Nanobody mutations against glutathione S-transferase-like isoform X1 from Scleractinia

Target sequence: MIVDSTHDLRAKLIRIRFESDPDKKENLIKDFYDNELPARLGGYKAVLKDKDFLVGDKLTYADIALFELLNSFLADGEPVVPKELEKFPLLVEYYKRVLSVPQINDWVVNRDKCSLFP

Starting nanobody sequence: QVQLQESGGGLVQPGGSLRLSCAASGSLDNVEFVGWYRQAPGKQREPVAISIDEDETLYAEPVKGRFTISRDNAQNKVYLQMNSLKPEDTAVYYCWLLMKYSPFLSWGQGTQVTVSS

The site was mostly helical. The binder's CDR1 and CDR2 lay along the target's H7, R10, A11, I14, R15 and F18, while CDR3 reached the target's Y61, I64 and W107. Nanobody numbering is sequential along the chain. Nothing was measured in the lab: all structures and effects were computed. Each mutant was made from the best design so far, called the parent, and all mutations were in the binder.

Versus the parent, I52->P, D53->R and L58->Y together were predicted to bind worse. The original residues had touched the target's A11, hydrogen-bonded to its H7 and covered its I14, R15 and F18, respectively. The mutant could not be placed reliably, so the cause remained unclear, and the parent stayed.

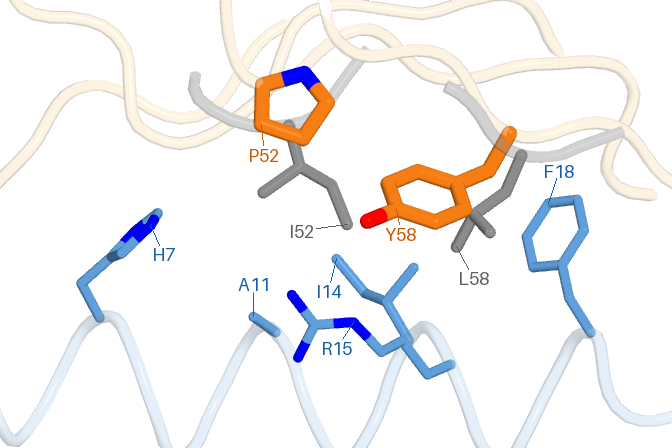
L58->Y and I52->P overlaid on the parent's pose near target A11, I14, R15 and F18, with old side chains gray, new ones orange and target residues blue. Throughout, dashed lines are the polar contacts of just the one model drawn; the text follows the consensus of the predictions, so the two can differ.

The binder was altered by F33->W, I50->F and W96->M. Its predicted grip stayed about the same. W33 retained the target's R10 and I14 but not H7 or A11, F50 covered target I14 and F18 as isoleucine had, and neither residue at 96 made a lasting contact. The pose shifted, and target H7 traded hydrogen bonds with binder E32 and D53 for one with the binder's S102 backbone. The mutations were not kept.

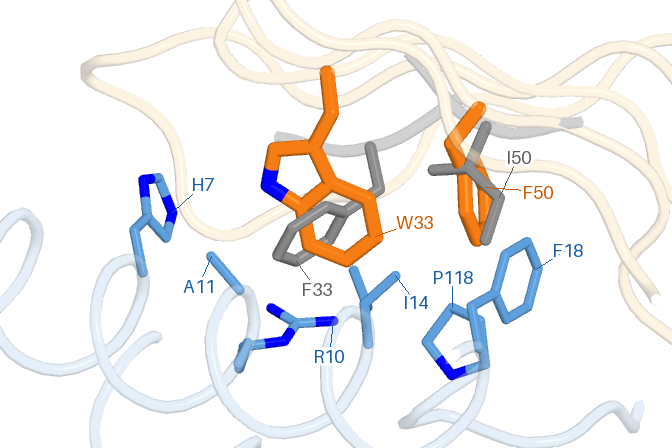
F33->W and I50->F beside target H7, R10, A11, I14 and F18.

With K100->Y, predicted binding was enhanced. The lysine had only grazed the target's V3, whereas the tyrosine lay against V3 and H7 and hydrogen-bonded to H7. A ring with a polar tip probably suited this mixed surface better than a flexible, charged chain. This mutant became the parent.

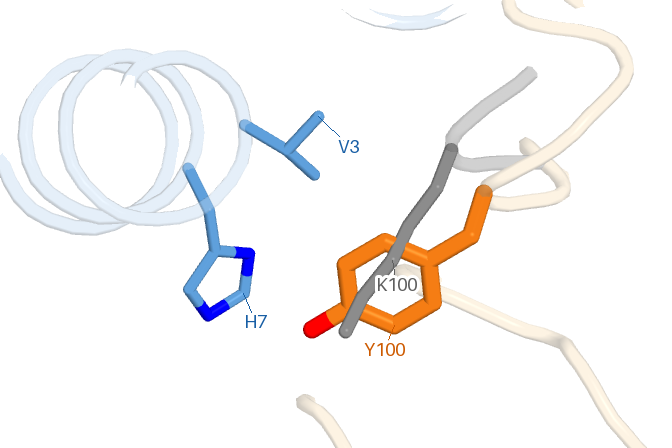
K100->Y beside target V3 and H7.

The modelled grip of the P103->I mutant neither tightened nor loosened. Proline had touched the target's I64, E68 and W107. Isoleucine exchanged E68 for target I104 and added a backbone hydrogen bond to W107, apparently an even trade. The parent was retained.

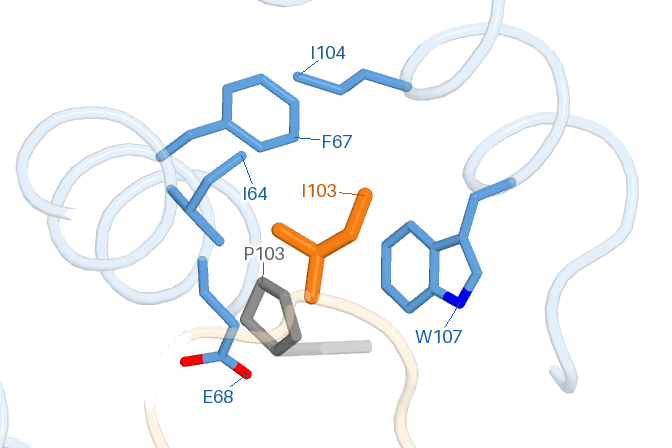
P103->I among target I64, F67, E68, I104 and W107.

Under L98->K, Y101->H and F104->G, predicted binding improved. Leucine 98 had hardly reached the target's R10, while lysine formed a salt bridge with target E68, despite lying near the positive R10. G104 gave up the phenylalanine's contacts with target W107 and V108 and hydrogen-bonded to E68 through its backbone. H101 touched target Y61 as tyrosine had. Engaging E68 plausibly helped, though this mutant could not separate the effects. All three mutations were carried forward.

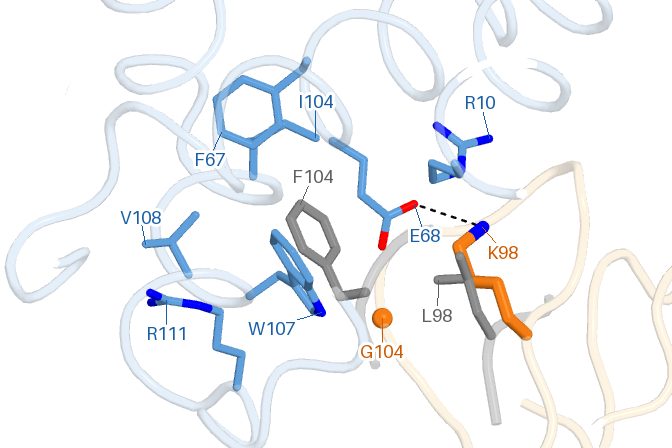
F104->G and L98->K near target R10, E68, W107 and V108.

Compared with that parent, D53->S with G104->F was predicted to bind worse. Serine lost the aspartate's hydrogen bond to target H7. Phenylalanine returned to target W107, but the backbone bond to E68 disappeared, and the binder's E32 came near that similarly charged residue. Either lost bond could have mattered, and both mutations were dropped.

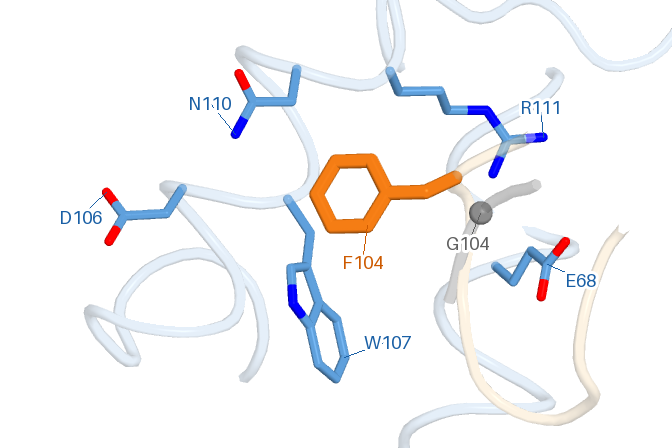
G104->F near target E68 and W107.

The mutations E32->Q, F33->L and L58->K loosened the predicted grip greatly, and no dependable binding mode emerged. In the parent, E32 had paired with the target's R10 and H7, F33 had spanned target H7 to I14, and L58 had covered target I14, R15 and F18. Removing a charge pair, shrinking a ring and putting lysine beside R15 were all plausible costs. None was kept.

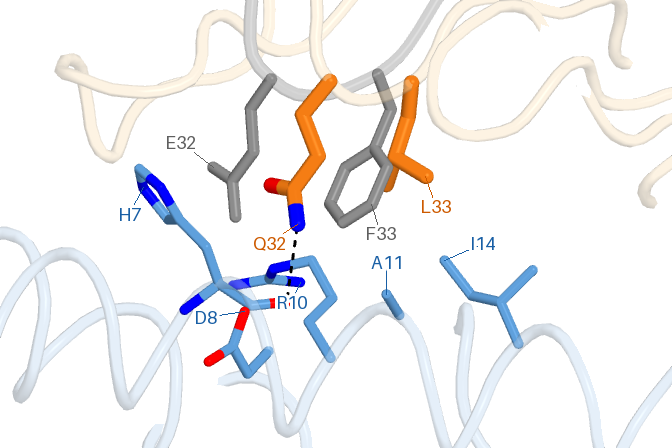
F33->L and E32->Q near target H7, R10, A11 and I14.

With F33->V alone, predicted binding was diminished. Phenylalanine had rested against the target's H7, R10, A11 and I14, but valine reached only I14, and binder Y100 lost touch with target V3. Valine seemed too small to cover this helix face, so F33 stayed.

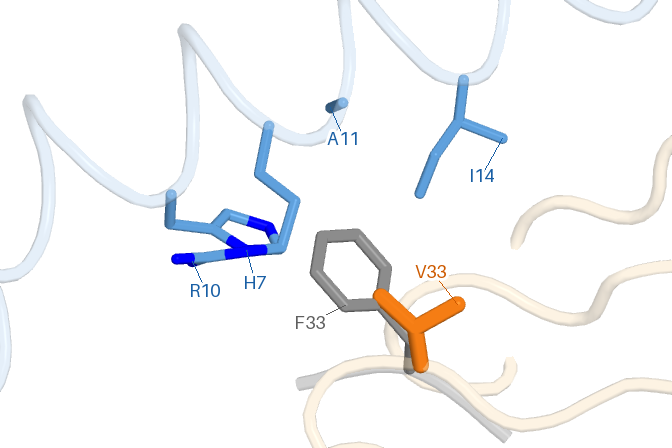
F33->V against target H7, R10, A11 and I14.

The modelled grip of the mutant carrying F33->A and H101->L loosened sharply, leaving no trustworthy structure. Alanine removed the ring that had covered the target's helix, and leucine replaced the histidine on target Y61. The valine result made position 33 the likelier cause, without clearing position 101. The parent was unchanged.

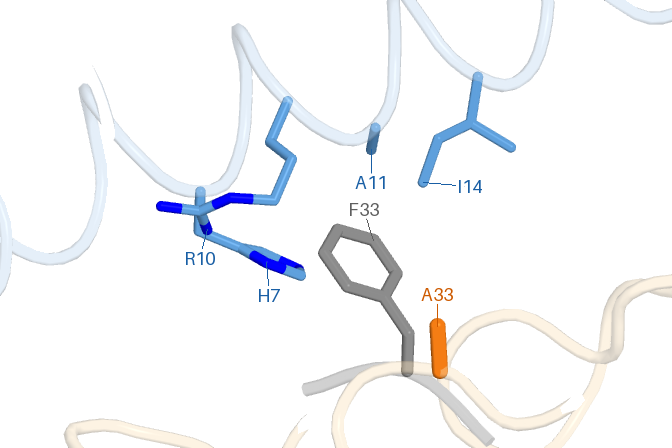
F33->A against target H7, R10, A11 and I14.

Binding under Y59->F and P103->I was predicted to improve. Where proline had touched the target's I64 and W107, isoleucine also reached F67, E68 and I104, fitting a largely hydrophobic patch. Position 59 only brushed target F18 either way, and binder P47 gained contact with target L116. Since P103->I had been neutral earlier, the gain may have depended on the altered CDR3 around it or on F59. Both mutations entered the parent.

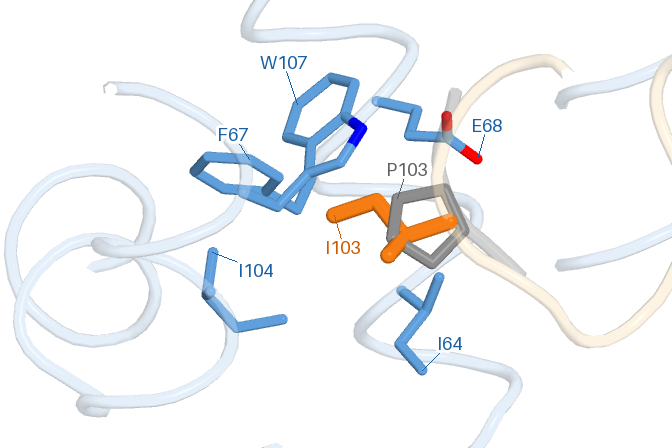
P103->I among target I64, F67, E68, I104 and W107.

Relative to the new parent, I50->A was expected to bind worse. Isoleucine had bridged the target's I14 and F18, while alanine retained only F18. Binder I52 picked up I14, but contacts with target S20, L116 and F117 were lost elsewhere. Together with the tolerated phenylalanine, this suggested a need for hydrophobic bulk at 50, and I50 stayed.

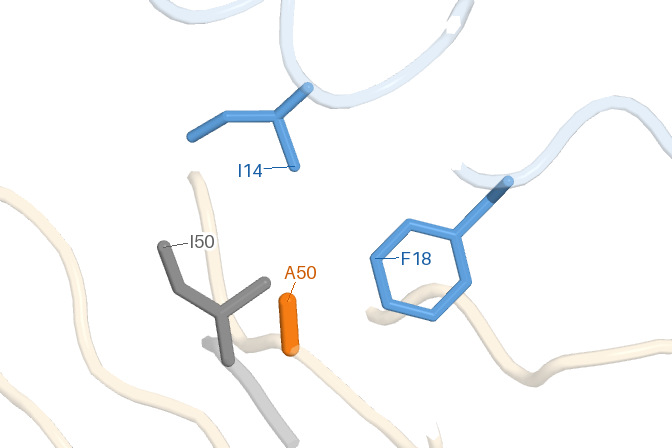
I50->A beside target I14 and F18.

The binder was altered by D53->E and F59->M, which left its predicted grip much as it was. Glutamate maintained the hydrogen bond to target H7, so either acid could apparently reach it. Methionine, like phenylalanine, only skimmed target F18. Neither mutation was adopted.

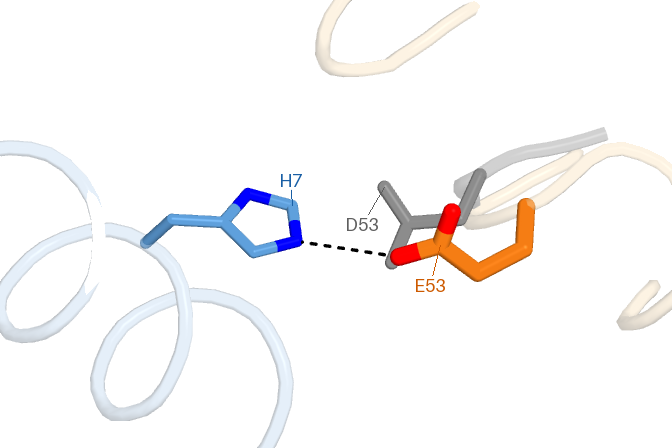
D53->E beside target H7.

With I103->W, predicted binding was greatly diminished. Tryptophan still touched the target's I64, F67, E68 and W107 but missed I104, and binder P47 and L105 lost their contacts with target L116 and F117. The large ring may have fitted the patch poorly and disturbed the surrounding interface. I103 was retained.

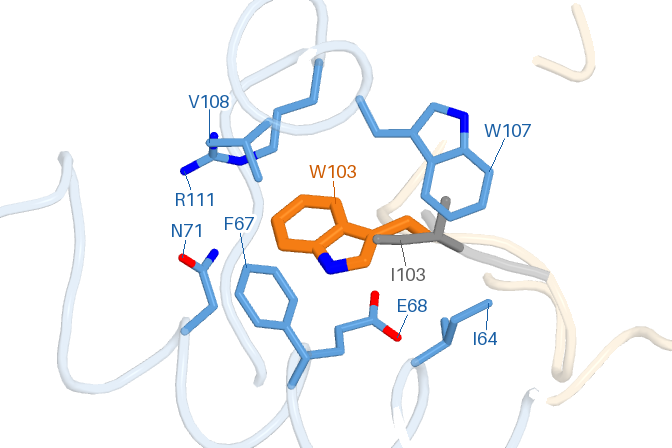
I103->W among target I64, F67, E68 and W107.

The modelled grip of the mutant with K98->L and I103->P loosened greatly. Leucine could not form the salt bridge to target E68, and proline touched only the target's I104 and W107. Binder Y100 also lost its hydrogen bond to target H7. Relief from the repulsion at target R10 apparently did not compensate, and the parent stood.

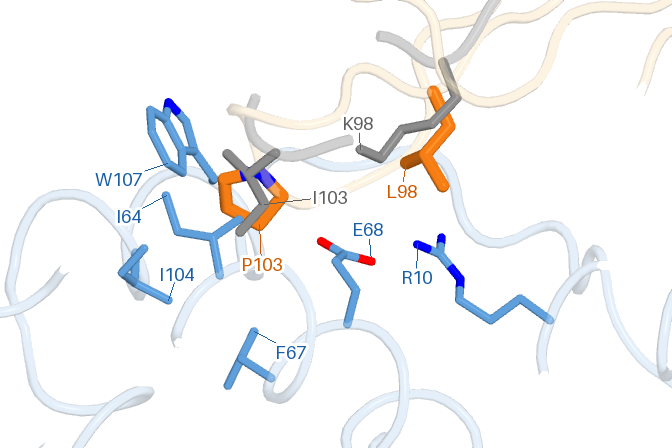
I103->P and K98->L near target R10, I64, F67, E68 and W107.

Under F59->Y, K98->L and I103->P, predicted binding was severely impaired, and the mutant was discarded. Y59 stayed marginal at target F18, L98 rested against target R10 with no salt bridge, and P103 touched target I64 and W107, with a backbone hydrogen bond to the latter. This sequence differed from the previous parent only at 98, so the size of the drop pointed indirectly to the value of K98.

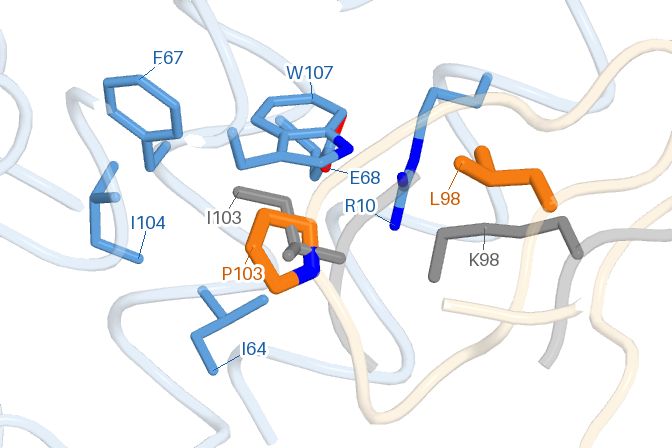
I103->P and K98->L near target R10, I64, E68, I104 and W107.

Versus the parent, D53->N, K98->R and I103->D were predicted to bind far worse. Asparagine lost the hydrogen bond to target H7. Arginine remained near target R10 without bridging to E68, and aspartate made only glancing contact with target E68 and W107. The pose shifted. An acid probably suited a hydrophobic patch bordered by E68 badly, though its share of the loss was unknown. The mutations were not kept.

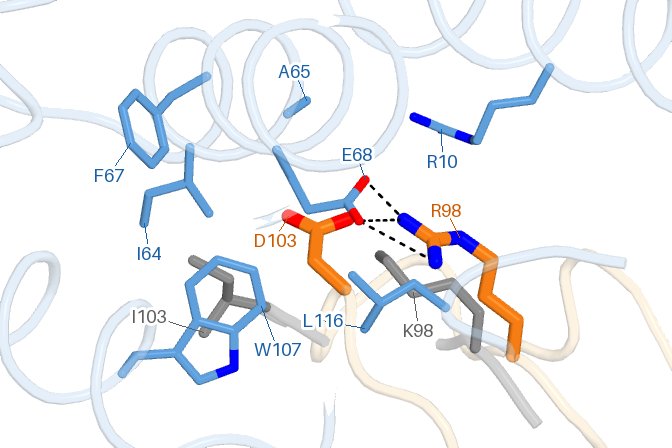
I103->D and K98->R near target R10, I64, F67, E68 and W107.

The best design overall carried Y59->F, L98->K, K100->Y, Y101->H, P103->I and F104->G. It was predicted to bind far better than the starting nanobody, with a confidently modelled interface.

Final sequence: QVQLQESGGGLVQPGGSLRLSCAASGSLDNVEFVGWYRQAPGKQREPVAISIDEDETLFAEPVKGRFTISRDNAQNKVYLQMNSLKPEDTAVYYCWLKMYHSIGLSWGQGTQVTVSS

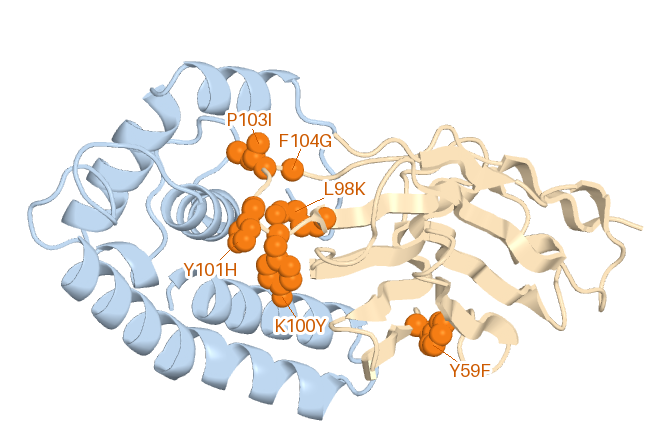
The whole final complex, with the target pale blue, the binder pale orange and side chains differing from the start as orange spheres.

Along the target's helix from H7 to F18, the predictions favored a large aromatic at binder position 33 and hydrophobic bulk at 50. They favored tyrosine at 100 for target V3 and H7, and were consistent with an acid at 53 bonding to H7. Binder E32 and L58 stayed in place but were never tested alone. Around the target's E68, the favored combination was lysine at 98 for the salt bridge, glycine at 104 for the backbone bond, and isoleucine at 103 for the neighboring I64, F67, I104 and W107. Position 59 showed no clear preference, and the contribution of H101 was unresolved. The predictions argued against small residues at 33 or 50 and tryptophan at 103 and, less directly, against an acid at 103 or giving up the polar bonds to target H7 and E68.